Designing a minibinder for an FKBP-type isomerase

The target is an FKBP-type peptidyl-prolyl cis-trans isomerase from Pseudomonadota.

Target sequence: MRAGDIVAGTGDKAEPGKMVTVHYAGWLWENNKPTRMFDSSYKRGQPFEFLLGQGKVIKGWDEGVAYMKVGGKRALLIPPYLAYGARGNGRIIPPNATLFFEIELVGVR

Starting binder sequence: DEAEEKIEELFDFLEEIPKEKIEVFPGLGELPDGDYALDILFNGVSDSEFEKIEKKIKSIMSSVFKIKKKKVKGPDKIVVRYIFEKIN

This is the structural model for those sequences.
Amino acid sequence: MRAGDIVAGTGDKAEPGKMVTVHYAGWLWENNKPTRMFDSSYKRGQPFEFLLGQGKVIKGWDEGVAYMKVGGKRALLIPPYLAYGARGNGRIIPPNATLFFEIELVGVR
Amino acid sequence: DEAEEKIEELFDFLEEIPKEKIEVFPGLGELPDGDYALDILFNGVSDSEFEKIEKKIKSIMSSVFKIKKKKVKGPDKIVVRYIFEKIN
């Protein structure tokens, strides 16, 4: 998996075992570029909250969000084995899809 | 493959619904083999419209899957997280 900070955070740190709140957008990654956006917390109109490091999200998120600081924004390039694998997800995520995410950490508690 | 047929039938149904009324997103959690998850955003849908859509989802999926859901409320949007657990 490849990860890079777009914006460094200055607030509370996302540690495994903490409840984290994020905004995000996710795209399929094809031919070395993002193609179709398949999900966005902004489209849903609300942030997403999950318990970090406990398999409540795809593995690439548990690995990629760890140790972000609130106010930070991180880009993640997630290979299929850390995402939806060979199965994909219905008609939304094709088999063996690499995913690109931009994730903003908005809260830790 | 009965599960695959039901998932295809589910998407055939969901794609008949106007896109301004619903939007479908993948479930984010790790799932056992054979289980399926997705999130549905309902936008400006009346209670009776919501009940009709959920009834159809259950009609399609419940012969093969046990259905768990969690409703997340927003100001004017409702997101429902569905987990379809394969019955064996």

All structures and binding outcomes here come from computer prediction, not measurement.

Step 1. Problem: Does predicted binding survive L28->M/E30->L/D39->A intact? Solution: No, it weakens greatly, and the model cannot place the binder with confidence. In the starting design, binder loop residue L28 packs against target F48, V57 and W61, and its backbone hydrogen-bonds to that of target I58. Binder E30 rests against target G55 and K59, while binder D39, on strand 2, forms a salt bridge with target R44. Alanine cannot keep that bridge, but any of the substitutions could be responsible.

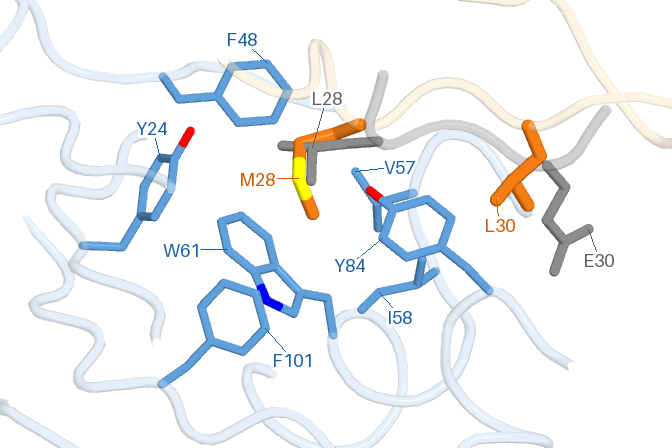
Binder L28->M/E30->L with target residues including F48, V57, I58 and W61, with old side chains in gray, new ones in orange and target residues in blue. The close-ups each come from a single predicted structure, whose polar contacts are dashed; only those that persist from model to model count as bonds in the text.

Step 2. Problem: Relative to the best design so far, would E8->A/V79->A be expected to raise or lower binding? Solution: Lower it sharply, most likely, with no reliable bound structure emerging. Binder E8, on helix 1, joins D12 and E15 in forming salt bridges with target R91. Binder V79, on strand 4, only grazes target R44 and Q46. The missing charge is a plausible cause, though a smaller residue at 79 might also unsettle the binder's fold.

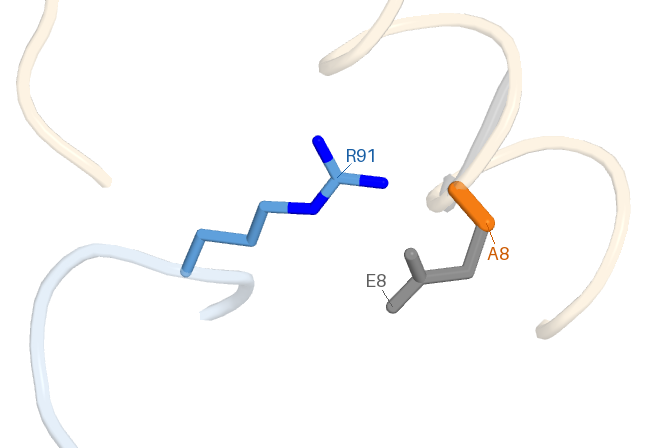
Binder E8->A, laid onto the earlier design's pose, with target R91.

Step 3. Problem: In which direction does L28->V/V79->Q push predicted binding? Solution: Downward. Binder V28 keeps the backbone bond to target I58 and the contact with F48, but loses V57 and W61. Binder E30 also slips off target K59, while Q79 stays as peripheral as the valine it replaces. The shorter side chain at 28 may fill the hydrophobic pocket less well.

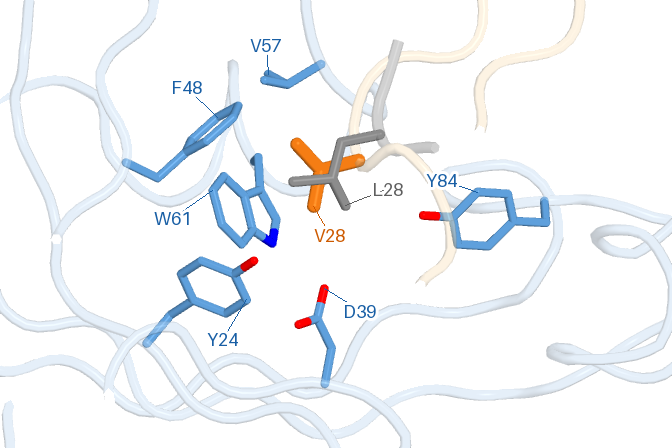
Binder L28->V with target residues including F48, V57 and W61.

Step 4. Problem: Is binding predicted to survive F11->M/V72->L intact? Solution: No, it falls steeply, and the binder's position becomes uncertain. The ring of binder F11, on helix 1, lies against target G90, R91 and I92, whereas V72, on strand 3, hardly reaches target Q46. Flexible methionine may cover that loop less well than a flat ring, although its effect cannot be separated from that of L72.

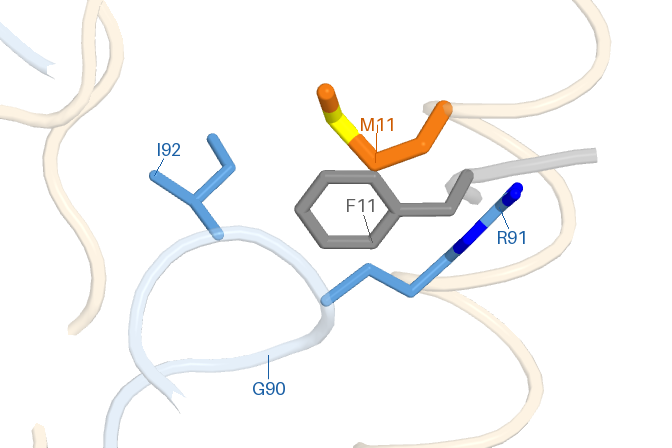
Binder F11->M with target G90, R91 and I92.

Step 5. Problem: Would F11->N/L28->I be expected to raise or lower binding, relative to the best design so far? Solution: Lower it greatly, most likely, and the model settles on no trustworthy complex. Both of the binder's original side chains make hydrophobic contacts. Asparagine offers target G90, R91 and I92 a small polar group in place of a ring. Isoleucine branches closer to the backbone than leucine and may fit differently against target F48 and W61.

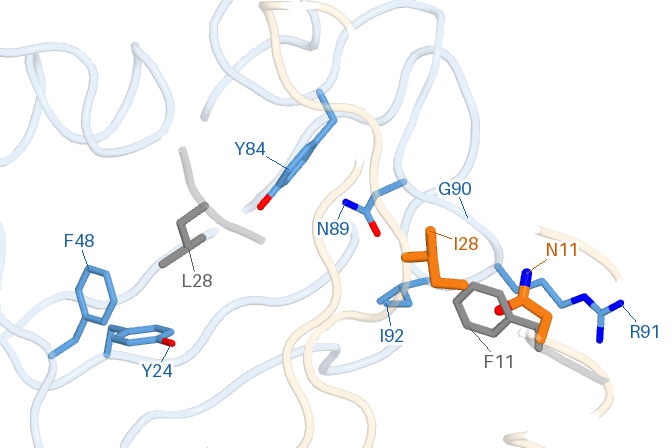
Binder F11->N/L28->I, laid onto the earlier design's pose, with target residues including F48, G90, R91 and I92.

Step 6. Problem: Which way does F25->W/L28->I/G29->E push modelled binding? Solution: Far downward, leaving no dependable docking position. Binder F25, on strand 1, packs against target D39 and R44, and loop residue G29 skims target G55, K56 and V57. Added bulk on either side of the pocket residue at 28 could crowd the loop, but the cause is unresolved.

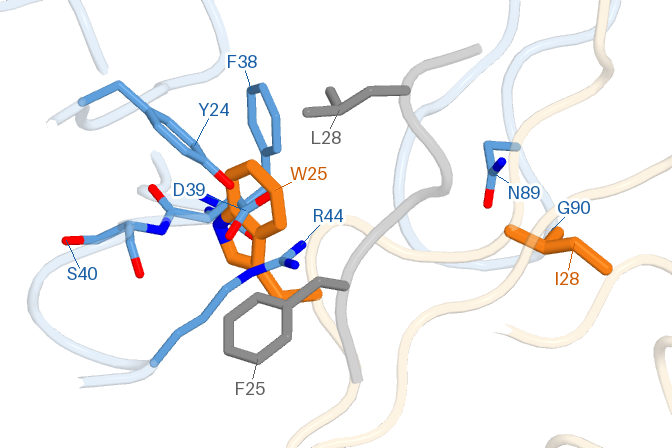
Binder F25->W/L28->I, laid onto the earlier design's pose, with target residues including F38, D39 and R44.

Step 7. Problem: Does predicted binding survive G27->V/G34->T intact? Solution: Yes, and it improves. Binder V27 keeps the backbone hydrogen bond that glycine makes to target Y84. T34 has no lasting target contact, where glycine brushes target R87. Binder P26 gains a backbone hydrogen bond to target R44, and binder R81 leaves target F48. Neither new side chain adds packing, so replacing flexible loop glycines may help by steadying the backbone. Both substitutions are carried forward in the new best design so far.

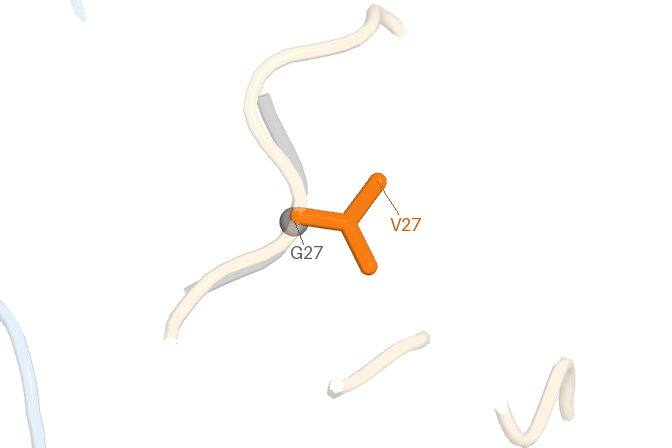
Binder G27->V, with no target residue close enough to be drawn.

Step 8. Problem: Relative to the best design so far, should P26->W/L28->I raise or lower predicted binding? Solution: Lower it sharply, most likely, with no convincing placement of the binder. Binder P26 nestles among target F38, D39, N89, I92 and I93. Tryptophan is much larger and lacks proline's backbone constraint, so it may suit this enclosed site poorly. The accompanying I28 could also contribute.

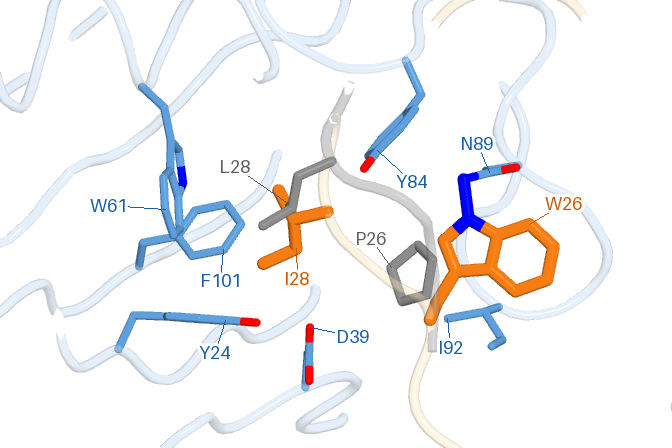
Binder P26->W/L28->I with target residues including D39, W61, N89 and I92.

Step 9. Problem: In which direction does F11->Q/V24->F push predicted binding? Solution: Steeply downward. Binder Q11 still touches target G90 and R91 and adds a hydrogen bond to the R91 backbone, but it loses I92. Binder F24, on strand 1, packs against target I92 as valine does. Binder E8 loses its backbone bond to target R91, and P26 its contact with target D39. The new polar bond seems unable to make up for these losses.

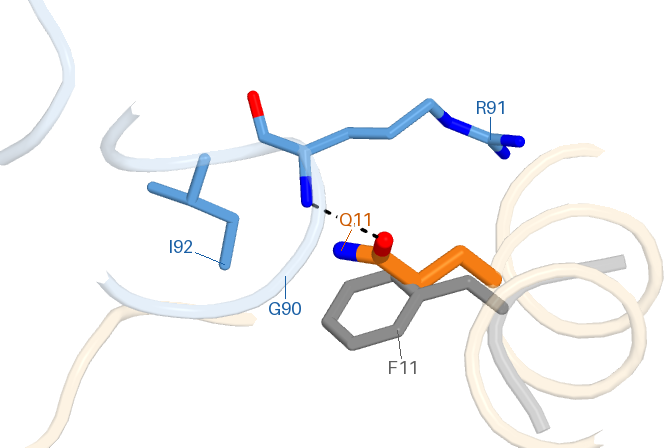
Binder F11->Q with target G90, R91 and I92.

Step 10. Problem: Is binding expected to survive E23->L/V24->L intact? Solution: No, it weakens. Binder E23, on strand 1, forms a salt bridge with target K43, which uncharged leucine gives up. L24 only grazes target F38 and I92, where valine packs against I92. Either loss may matter, and a new contact between binder L41 and target R44 does not appear to compensate.

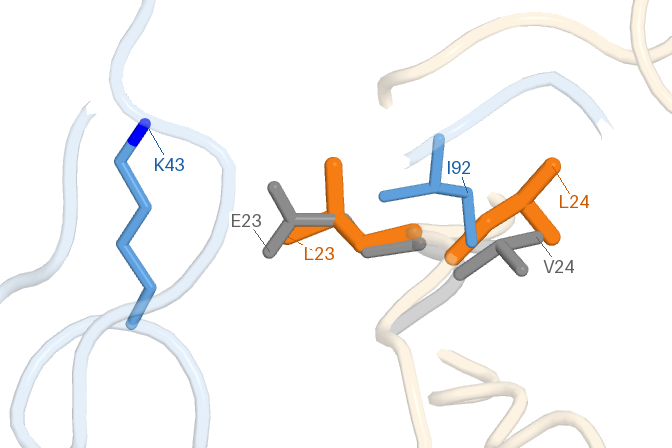
Binder E23->L/V24->L with target K43 and I92.

Step 11. Problem: Compared with the best design so far, would F11->Y/E15->S be expected to raise or lower binding? Solution: Lower it greatly, most likely. Binder Y11 preserves the ring's contacts with target G90, R91 and I92, but S15 loses glutamate's salt bridge to R91. That is the clearest loss, though the tyrosine hydroxyl may carry a cost that the contacts do not reveal.

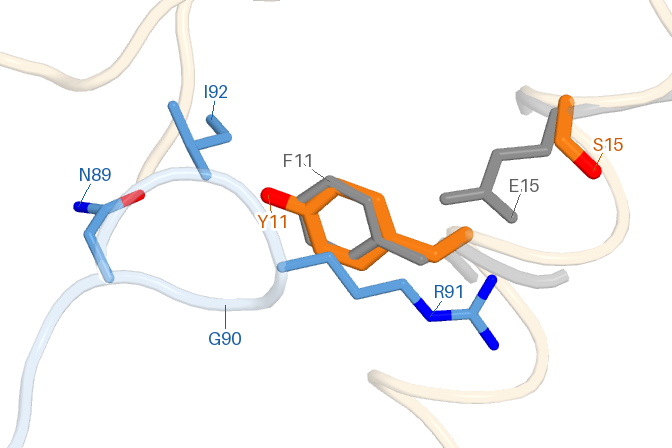
Binder F11->Y/E15->S with target N89, G90, R91 and I92.

Step 12. Problem: Which way does E15->D/L28->P push computed binding? Solution: Far downward. Binder D15 retains the salt bridge to target R91. P28 still packs against target F48 and W61 and keeps the backbone bond to I58, losing only V57. So small a change in contacts does not explain so large a drop.

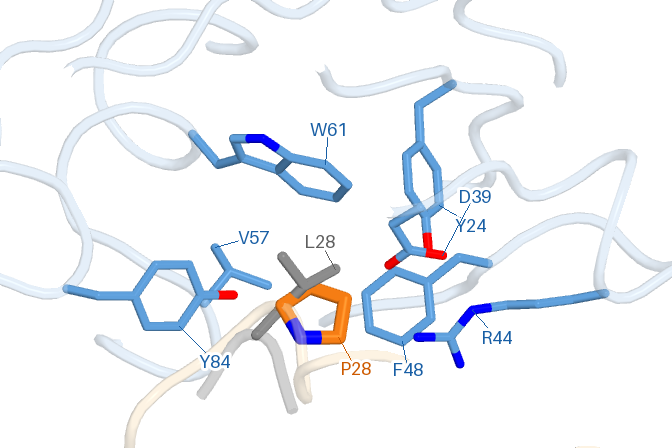
Binder L28->P with target residues including F48, V57 and W61.

Step 13. Problem: Does predicted binding survive I7->H/P26->D/L28->I intact? Solution: No, it weakens severely, and no bound arrangement is credible. Binder I7, on helix 1, makes only a glancing contact with target G90. D26 would bring a negative charge close to target D39 and among the hydrophobic F38, I92 and I93. That looks unfavorable, but I28 again clouds the attribution.

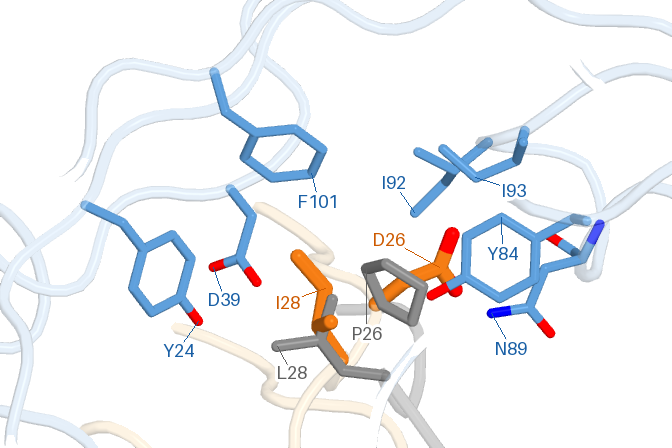
Binder P26->D/L28->I with target residues including D39, N89, I92 and I93.

Step 14. Problem: Relative to the best design so far, would E8->D/F25->V/G29->Y be expected to raise or lower binding? Solution: Lower it, most likely. Binder D8 keeps glutamate's bonds to target R91. Y29 gains packing against target F48 and a hydrogen bond to the backbone of target E49. V25, however, touches only target D39, where phenylalanine also reaches K43 and R44. Losing the ring's cover of those long side chains may outweigh the gains.

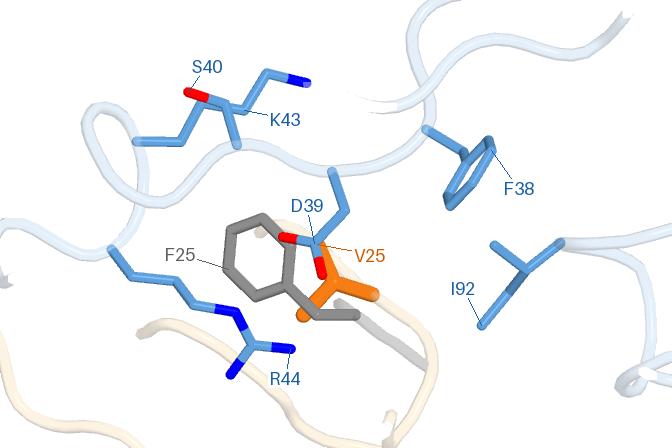
Binder F25->V with target residues including D39, K43 and R44.

Step 15. Problem: In which direction does E15->S/V24->E push predicted binding? Solution: Downward. Binder S15 again lacks the salt bridge to target R91, and E8 loses its backbone bond to that arginine. Binder E24 still packs against target I92, but brings a charge to a hydrophobic neighbor. The drop is smaller than in step 11, which shares S15, suggesting that the accompanying substitution matters too.

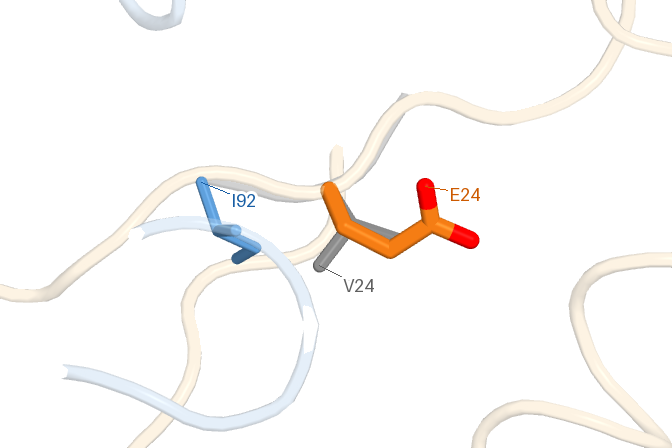
Binder V24->E with target I92.

Step 16. Problem: Is binding predicted to survive E30->L/Y36->M intact? Solution: No, it weakens. Binder L30 packs against target Y84, whereas glutamate lies loosely beside target K59. On strand 2, M36 keeps tyrosine's packing against target N89 and G90 but loses its hydrogen bond to N89. A backbone bond to target R87 also shifts from binder D35 to T34. The polar groups at 30 and 36 may be worth more than added hydrophobic contact.

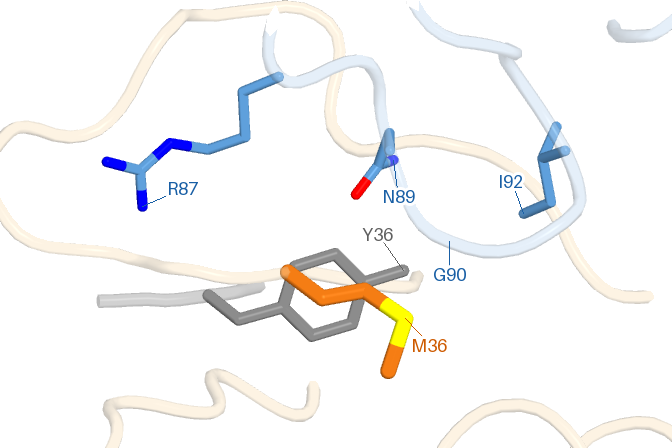
Binder Y36->M with target R87, N89, G90 and I92.

Step 17. Problem: Relative to the best design so far, would V24->I/V27->I/D35->Q be expected to raise or lower binding? Solution: Raise it, most likely. Binder I24 still packs against target I92, while I27 and strand 2 residue Q35 keep their backbone bonds to target Y84 and R87, respectively. Binder L28 trades target V57 for F101, perhaps seating better among the pocket's aromatic rings. No single substitution can be credited, and all three are kept.

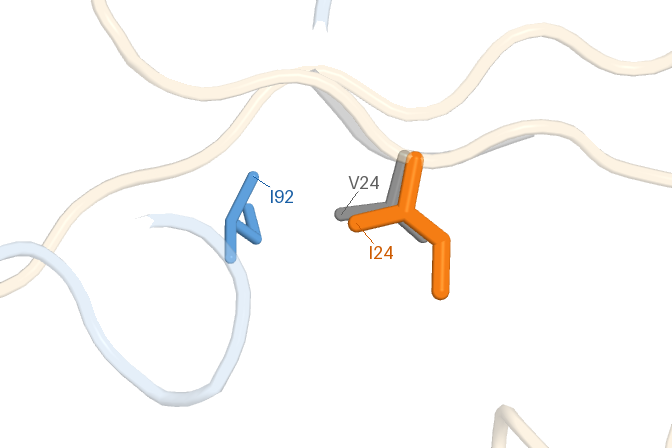
Binder V24->I with target I92.

The best design overall comes from step 17. It carries V24->I/G27->I/G34->T/D35->Q relative to the start and is predicted to bind far better, with a confidently modelled interface.

Final binder sequence: DEAEEKIEELFDFLEEIPKEKIEIFPILGELPDTQYALDILFNGVSDSEFEKIEKKIKSIMSSVFKIKKKKVKGPDKIVVRYIFEKIN

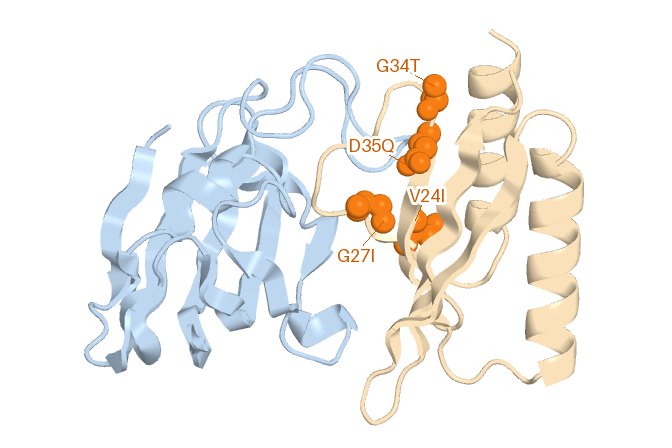
The final complex, with the target in pale blue, the binder in pale orange and the side chains that differ from the start as orange spheres.

What does this target want from a binder? Because substitutions always come in groups, the lessons for single positions are inferences. The predictions favor a loop that sets compact P26 among target F38, Y84, I92 and I93, and L28 against target F48, W61 and F101. Backbone hydrogen bonds to target R44, Y84 and I58 hold this loop in place. Both predicted improvements leave P26 and L28 alone and put a branched hydrophobic residue at binder position 27.

Around the pocket, the predictions favor binder F11 against target G90, R91 and I92, isoleucine or valine at 24 beside target I92, F25 across target K43 and R44, and Y36 hydrogen-bonded to target N89. The target's positive charges call for acidic partners: binder E8, D12 and E15 for R91, E23 for K43, D39 for R44 and E30 for K59. The predictions argue against removing those charges, trading the aromatic rings for smaller or more polar side chains, putting bulk or charge at 26, or replacing the leucine at 28, even with a close relative.